Interviewer: The target is an archaeal HTH HARE-type domain-containing protein: MTTMPLRGSAFERIRDVVTEHGTGEPLTAREILCLLDESDAHEEFESTHEIATVLGRRAQAGDVTVIRSSPYRYEL

The starting antibody Fv, numbered sequentially along each chain, is: VH: QVQLQESGPGLVKPSQTLSLTCSFSGFSLSTPFNGVGWIRQPSGKGLEWLAHIWSDGNTYYNPSLKSRLTISKDTSKNQVSLKITSVTAADTAVYFCAHSRVYFIIYKYWGQGTLVTVSS VL: DIQMTQSTSSLSASVGDRVTITCRASQSIDRALNWYQQKPGKAVKLLIYFARFLASGVPSRFSGSGSGTDYTLTISSLQQEDFATYFCQQSYTNTATFGQGTKLEIK

Modelled complex:
Amino acid sequence: MTTMPLRGSAFERIRDVVTEHGTGEPLTAREILCLLDESDAHEEFESTHEIATVLGRRAQAGDVTVIRSSPYRYEL
Amino acid sequence: QVQLQESGPGLVKPSQTLSLTCSFSGFSLSTPFNGVGWIRQPSGKGLEWLAHIWSDGNTYYNPSLKSRLTISKDTSKNQVSLKITSVTAADTAVYFCAHSRVYFIIYKYWGQGTLVTVSS
Amino acid sequence: DIQMTQSTSSLSASVGDRVTITCRASQSIDRALNWYQQKPGKAVKLLIYFARFLASGVPSRFSGSGSGTDYTLTISSLQQEDFATYFCQQSYTNTATFGQGTKLEIK
Repeated sequence: MTTMPLRGSAFERIRDVVTEHGTGEPLTAREILCLLDESDAHEEFESTHEIATVLGRRAQAGDVTVIRSSPYRYEL
Repeated sequence: QVQLQESGPGLVKPSQTLSLTCSFSGFSLSTPFNGVGWIRQPSGKGLEWLAHIWSDGNTYYNPSLKSRLTISKDTSKNQVSLKITSVTAADTAVYFCAHSRVYFIIYKYWGQGTLVTVSS
Repeated sequence: DIQMTQSTSSLSASVGDRVTITCRASQSIDRALNWYQQKPGKAVKLLIYFARFLASGVPSRFSGSGSGTDYTLTISSLQQEDFATYFCQQSYTNTATFGQGTKLEIK
């Protein structure tokens, strides 16, 4: 298994993993990072900050709902 | 494929320092987001977390035991060590090392454990 | 310092039963709760992480739920290989705390 596959969008990678392995509920960046790690997709994301940055940008475009709890939760 | 194996002295006398080594393969502590922890289990009892070290060098200890514990790594040898000073019979247990990733203490891979008996 | 309590130390059930094991945290841990299975002479196995996500290779009869301070592990249809001791562990802080364990005995 290669650790550096051809790149798709960071958002698409997160969405694919969450759709396949999530429970359909809003998730924190920590939970998303752990799901990515279990799916061997973690190598493109080194921190919860990076995940929050990607999802925050897509929320501005209307592709993600952000629930501004503490910590933030993301609905994809 | 991640594997971990504990090694230790088997028998240690009271008041001495117990030294344990975790040898692992399938990951490196030179690579970000890897960590190794130590957990022990006295016969017939539950699991007690002892210490954890991350690849970035940060260490964390069980607060009730912190003064007696030292965790360290040898990245080139793929080893993590734990020292426990001033041992007593209460330190008799099976000692496990385990691997976690992403800087959250979630132990996905565990060694088989090594028994350490503290007895005169 | 976060204490994890598994109030039931042992539990008996038959093959095919639905089994629930509980774990309580001394403070809210926001689902940062993992479940492990231990069989005599075997390496400890991660079953569930973040309260409800199934670890890779774990049978789908295992599931987890809970929030705040109260968490459960459920085995929907107990199999003979599920005889084991089950531990919860919090990962909310930079330290870890295990529950005392619940031994599941199969009649």

Designer: All the structures and outcomes here are computed rather than measured, with each variant judged at its predicted interface.

Interviewer: The first step is light-chain Ala55 to Lys, in CDR-L2. What happens?

Designer: It outperforms the start by a wide margin in silico and becomes the current lead. Alanine hardly reaches Glu38 on a target helix, whereas lysine lies against it and forms a salt bridge. Heavy-chain Lys108 also gives up its packing against target Glu38 and gains a salt bridge to target Asp37. A long, positive side chain probably suits this acidic patch.

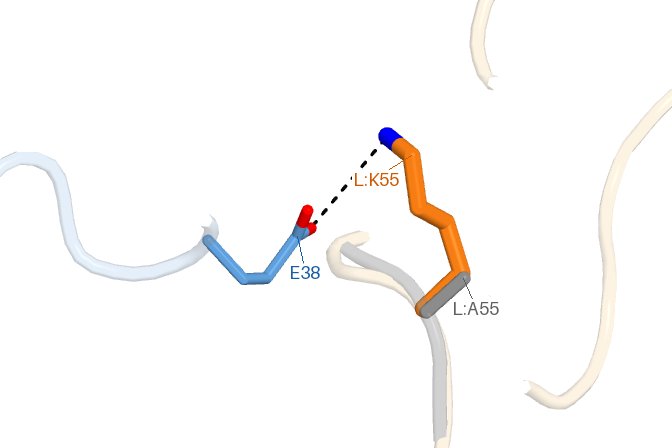
Light-chain Ala55 to Lys, with the old side chain in gray, the new one in orange and target Glu38 in blue. The close-ups each come from a single predicted structure, whose polar contacts are dashed; the text counts only contacts that most of the models share.

Interviewer: What about heavy-chain Phe33 to Leu, in CDR-H1?

Designer: Predicted binding is about the same, so the current lead stays. Both hydrophobic side chains rest against Glu46 in a target loop, suggesting that the aromatic ring offers nothing special here.

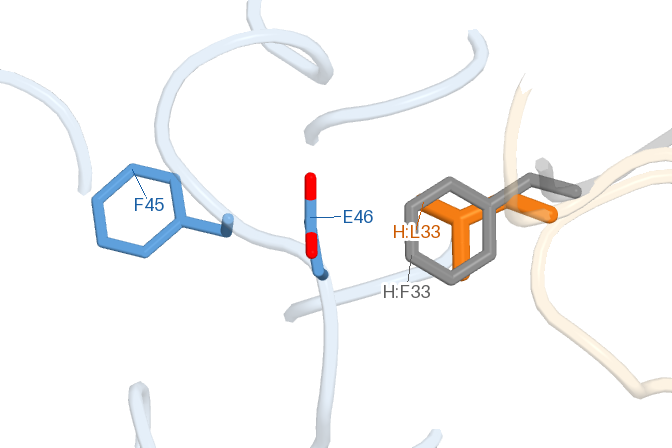
Heavy-chain Phe33 to Leu, with target Phe45 and Glu46.

Interviewer: And heavy-chain Arg101 to Lys, in CDR-H3?

Designer: That is a poorer predicted binder, and arginine stays. Lysine keeps the salt bridge to target Asp37 and the hydrogen bond to target His42, and adds packing against that histidine, so the local contacts don't explain the loss. Elsewhere, light-chain Arg31 comes close to target Arg73, a possible source of repulsion.

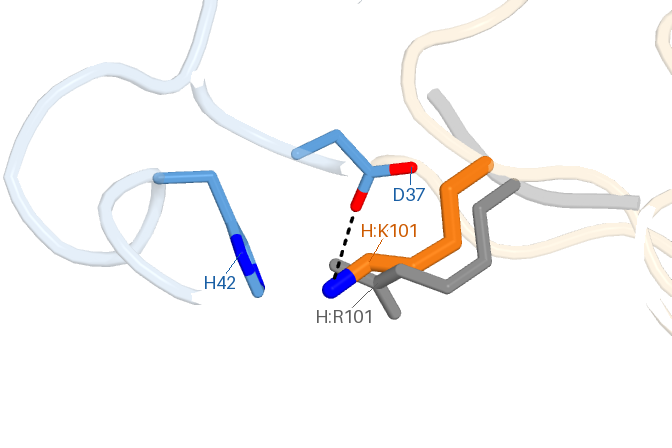
Heavy-chain Arg101 to Lys, with target Asp37 and His42.

Interviewer: How does heavy-chain Phe33 to Ser fare?

Designer: It outperforms the current lead in silico and is carried forward alongside light-chain Lys55. Phenylalanine presses against target Glu46, while serine only grazes it. Since leucine makes no difference, the benefit may come from removing a bulky, greasy group from beside a charge that prefers water.

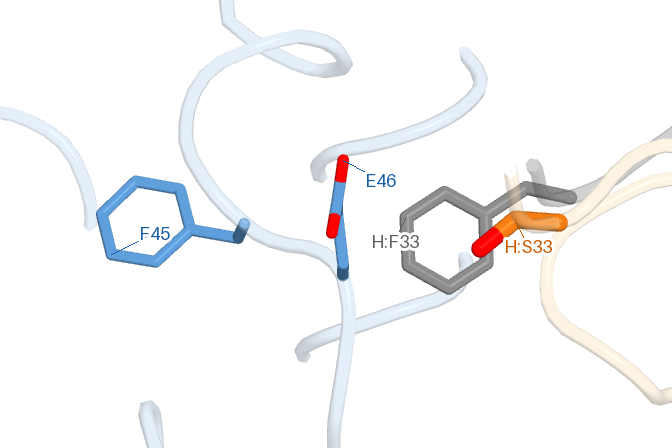
Heavy-chain Phe33 to Ser, shown with target Phe45 and Glu46.

Interviewer: What does light-chain Phe50 to Gln do, in CDR-L2?

Designer: It comes out roughly level in silico and isn't kept. The ring lies against target Arg30, Glu31 and Cys34. Glutamine retains Arg30 and Cys34 but loses Glu31, while heavy-chain Arg101 gains a salt bridge to target Asp40. An aromatic ring appears not to be essential at this position.

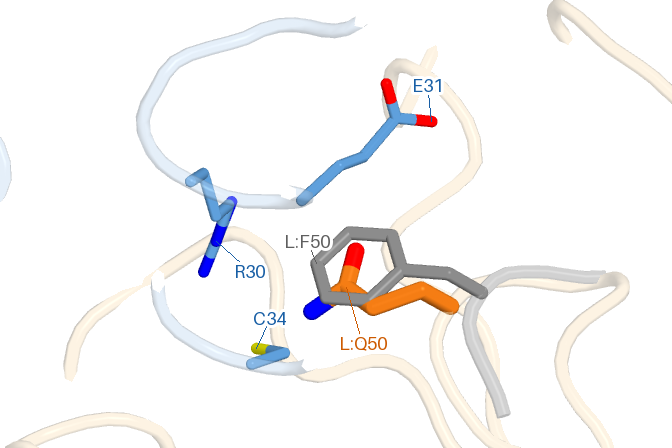
Light-chain Phe50 to Gln, with target Arg30, Glu31 and Cys34.

Interviewer: The next mutation is light-chain Arg31 to Phe, in CDR-L1.

Designer: This one underperforms in silico and is set aside. The salt bridge to target Glu25 disappears, and the ring settles against target Arg73 instead. Light-chain Arg52 also ends up near that positive target residue. The new packing probably cannot make up for the less favorable charge pairing.

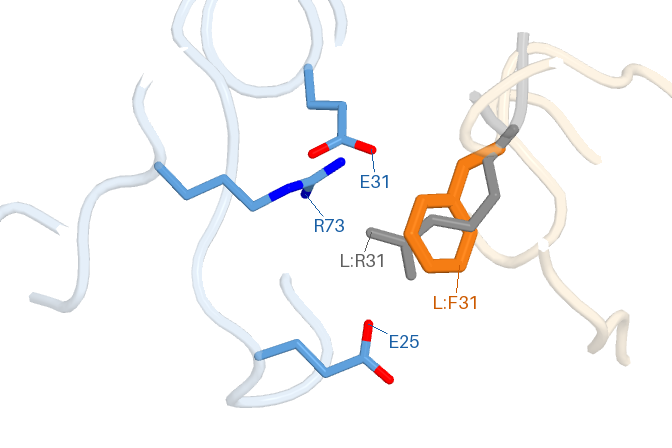
Light-chain Arg31 to Phe, with target Glu25, Glu31 and Arg73.

Interviewer: And light-chain Tyr92 to Gln, in CDR-L3?

Designer: The prediction is essentially unchanged, so tyrosine remains. It makes only glancing contact with target Arg30, whereas glutamine forms a hydrogen bond to it. An added hydrogen bond need not pay off, perhaps because both partners must give up bonds to water.

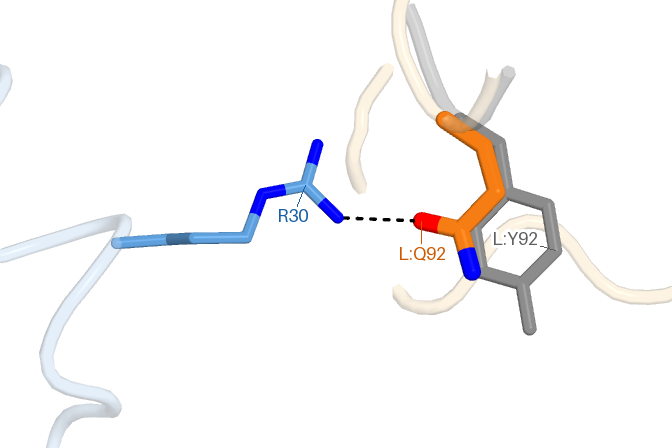
Light-chain Tyr92 to Gln, with target Arg30.

Interviewer: What comes of heavy-chain Phe104 to Gln, in CDR-H3?

Designer: It is a better predicted binder and takes over as the current lead. Glutamine preserves the ring's packing against target Arg30 and Cys34 and adds a hydrogen bond to Arg30. Heavy-chain Val102 gains a backbone hydrogen bond to the same arginine. The likely advantage is that this charged residue receives polar partners without losing packing.

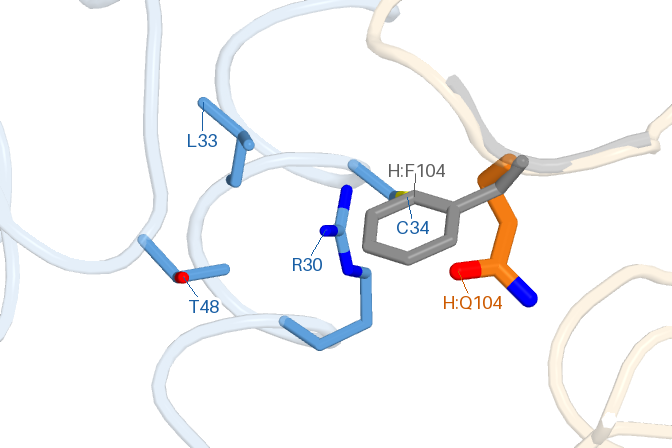
Heavy-chain Phe104 to Gln, with target Arg30, Leu33, Cys34 and Thr48.

Interviewer: How about light-chain Phe50 to Tyr?

Designer: It underperforms badly in silico, so phenylalanine stays. Both rings contact target Arg30, Glu31 and Cys34, which leaves the drop unexplained. Glutamine is tolerated here in an earlier lead, so polarity alone is an unlikely cause. There may be no room for a hydroxyl at the tip of a rigid ring.

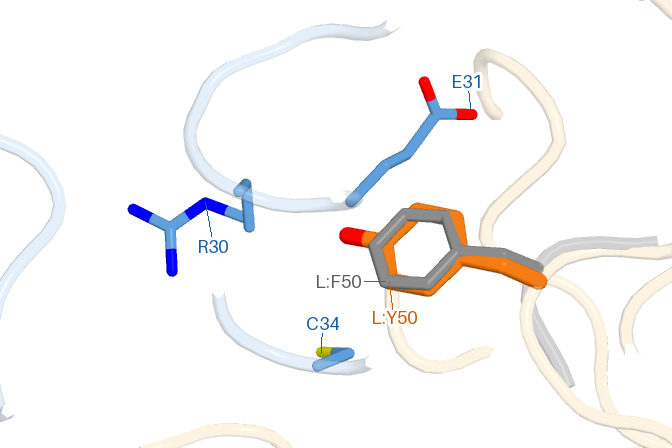
Light-chain Phe50 to Tyr, shown with target Arg30, Glu31 and Cys34.

Interviewer: The next step is heavy-chain Arg101 to Glu.

Designer: The result is a far poorer predicted binder, and it is dropped. Arginine lies against target Asp37 and forms a salt bridge with it. The glutamate variant cannot be placed reliably on the target, so its contacts are unknown. Repulsion between the two acids is a plausible cause.

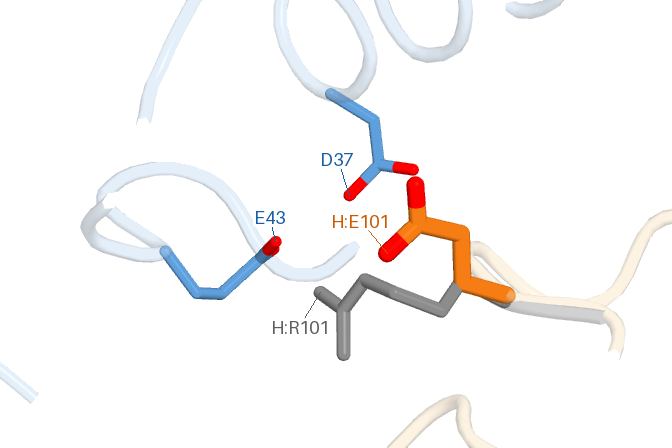
Heavy-chain Arg101 to Glu, laid onto the earlier design's pose, with target Asp37 and Glu43.

Interviewer: What happens with light-chain Arg31 to Gly?

Designer: In silico it falls far behind the current lead, which stands. Glycine loses the salt bridge to target Glu25 and makes no consistent contact of its own, and light-chain Arg52 again sits near target Arg73. Together with the phenylalanine result, this suggests that the bridge matters.

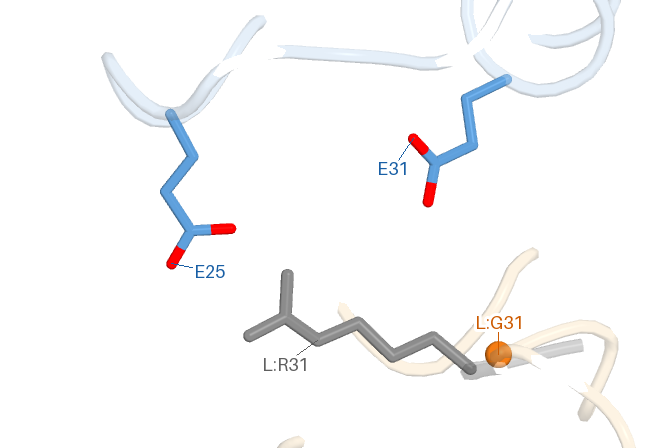
Light-chain Arg31 to Gly, with target Glu25 and Glu31.

Interviewer: And its CDR-L1 neighbor, light-chain Asp30 to Tyr?

Designer: That is a much poorer predicted binder, so aspartate is retained. It forms a salt bridge with Arg73 on a target strand, while tyrosine finds no lasting partner. Although much of the site is acidic, this spot seems to call for a negative charge on the antibody. Heavy-chain Arg101 picks up contact with target His42, evidently without compensating.

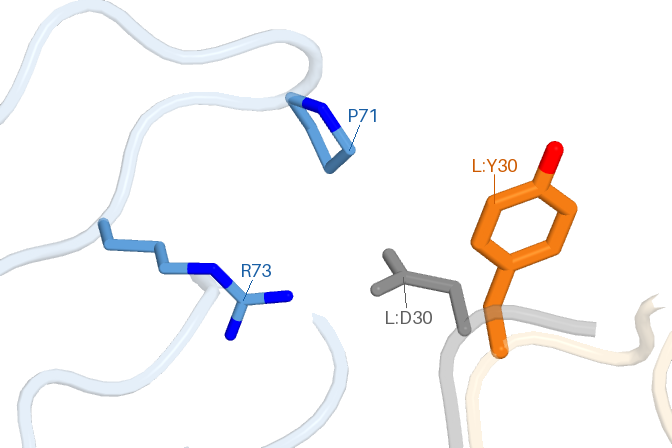
Light-chain Asp30 to Tyr, with target Pro71 and Arg73.

Interviewer: What about the framework mutation light-chain Tyr49 to Trp?

Designer: It underperforms in silico and isn't adopted. Either ring sits against target Cys34, Leu35 and Glu38, but with tryptophan, light-chain Phe53 loses its contact with target Glu31. The larger ring may disturb the packing around it.

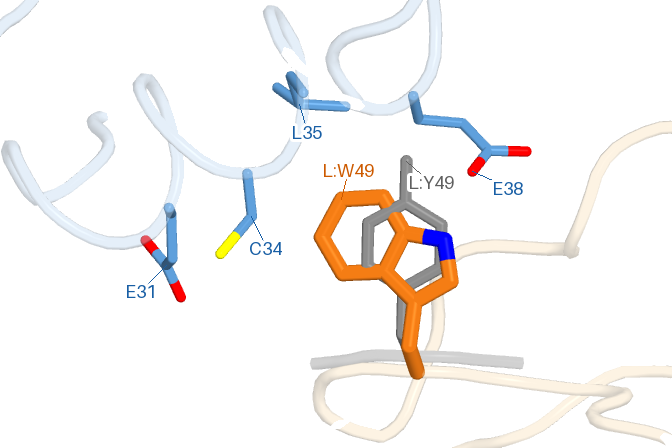
Light-chain Tyr49 to Trp, with target Glu31, Cys34, Leu35 and Glu38.

Interviewer: How does light-chain Arg31 to Phe fare now that heavy-chain Gln104 is present?

Designer: It is again a poorer predicted binder, and arginine stays. As before, the salt bridge to target Glu25 gives way to packing against target Arg73, with light-chain Arg52 close to that like charge. The same penalty therefore appears in both backgrounds.

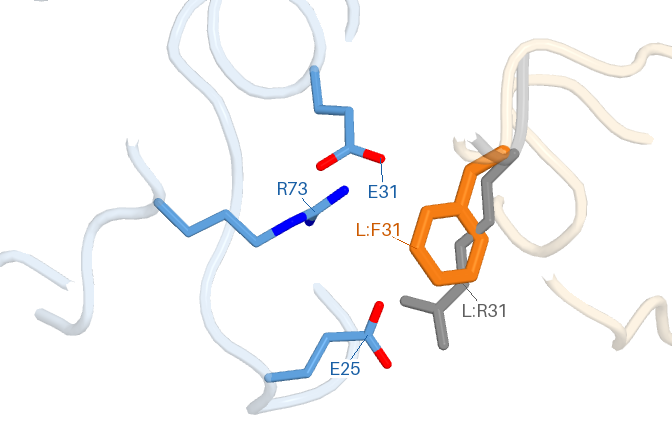
Light-chain Arg31 to Phe, shown with target Glu25, Glu31 and Arg73.

Interviewer: And heavy-chain Tyr103 to Phe, in CDR-H3?

Designer: The variant underperforms the current lead in silico and is left behind. Tyrosine only brushes target Arg30, and phenylalanine only brushes target Glu46. However, heavy-chain Val102 loses its backbone hydrogen bond to target Arg30, while light-chain Ser91 gains one. The hydroxyl may act indirectly, by helping to position the loop.

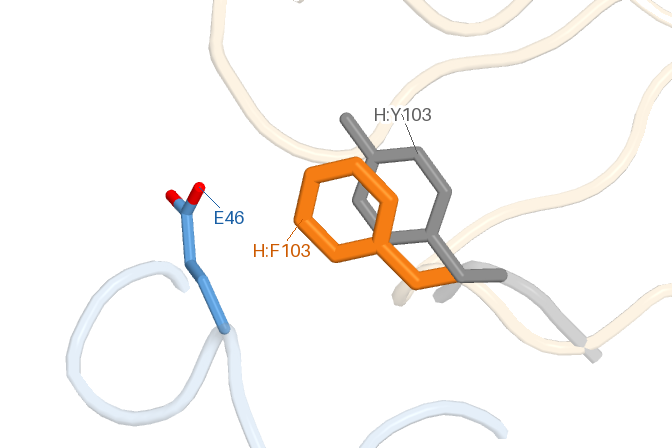
Heavy-chain Tyr103 to Phe, with target Glu46.

Interviewer: Which design ranks highest overall?

Designer: The one combining light-chain Ala55 to Lys, heavy-chain Phe33 to Ser and heavy-chain Phe104 to Gln. It is a far better predicted binder than the start, and its interface is modelled with confidence. Its sequence is: VH: QVQLQESGPGLVKPSQTLSLTCSFSGFSLSTPSNGVGWIRQPSGKGLEWLAHIWSDGNTYYNPSLKSRLTISKDTSKNQVSLKITSVTAADTAVYFCAHSRVYQIIYKYWGQGTLVTVSS VL: DIQMTQSTSSLSASVGDRVTITCRASQSIDRALNWYQQKPGKAVKLLIYFARFLKSGVPSRFSGSGSGTDYTLTISSLQQEDFATYFCQQSYTNTATFGQGTKLEIK

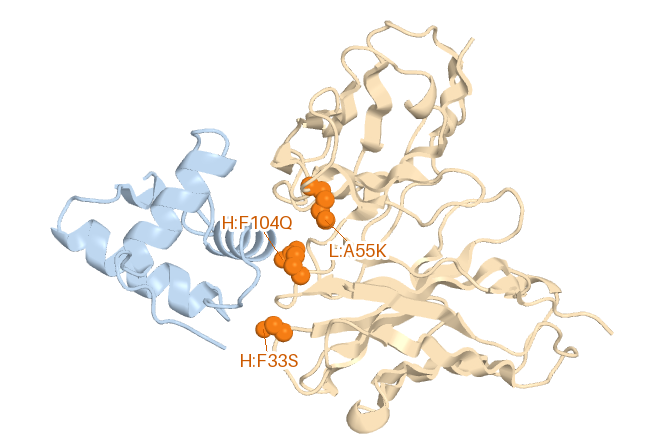
The final complex, with the target in pale blue, the antibody in pale orange and the side chains that differ from the start as orange spheres.

Interviewer: So what does this target want from a binder?

Designer: The predictions favor matched charges around a snugly fitted helix. Target Asp37 and Glu38 take positive partners: heavy-chain Arg101 and Lys108, and light-chain Lys55. Target Glu25 pairs with light-chain Arg31 and Arg52, the latter also reaching target Glu31, while target Arg73 takes the acidic light-chain Asp30.

Between these charges, light-chain Tyr49, Phe50 and Phe53 and heavy-chain Val102 and Ile106 cover the helical surface around target Cys34. The predictions also favor a side chain at heavy-chain position 104 that both fits against target Arg30 and hydrogen-bonds to it, and a small polar one at heavy-chain position 33.

They argue against removing or reversing the paired charges, and against enlarging the rings at light-chain positions 49 and 50. Even conservative swaps in CDR-H3 call for care, since predicted binding is better with arginine than lysine at heavy-chain position 101, and with tyrosine than phenylalanine at heavy-chain position 103.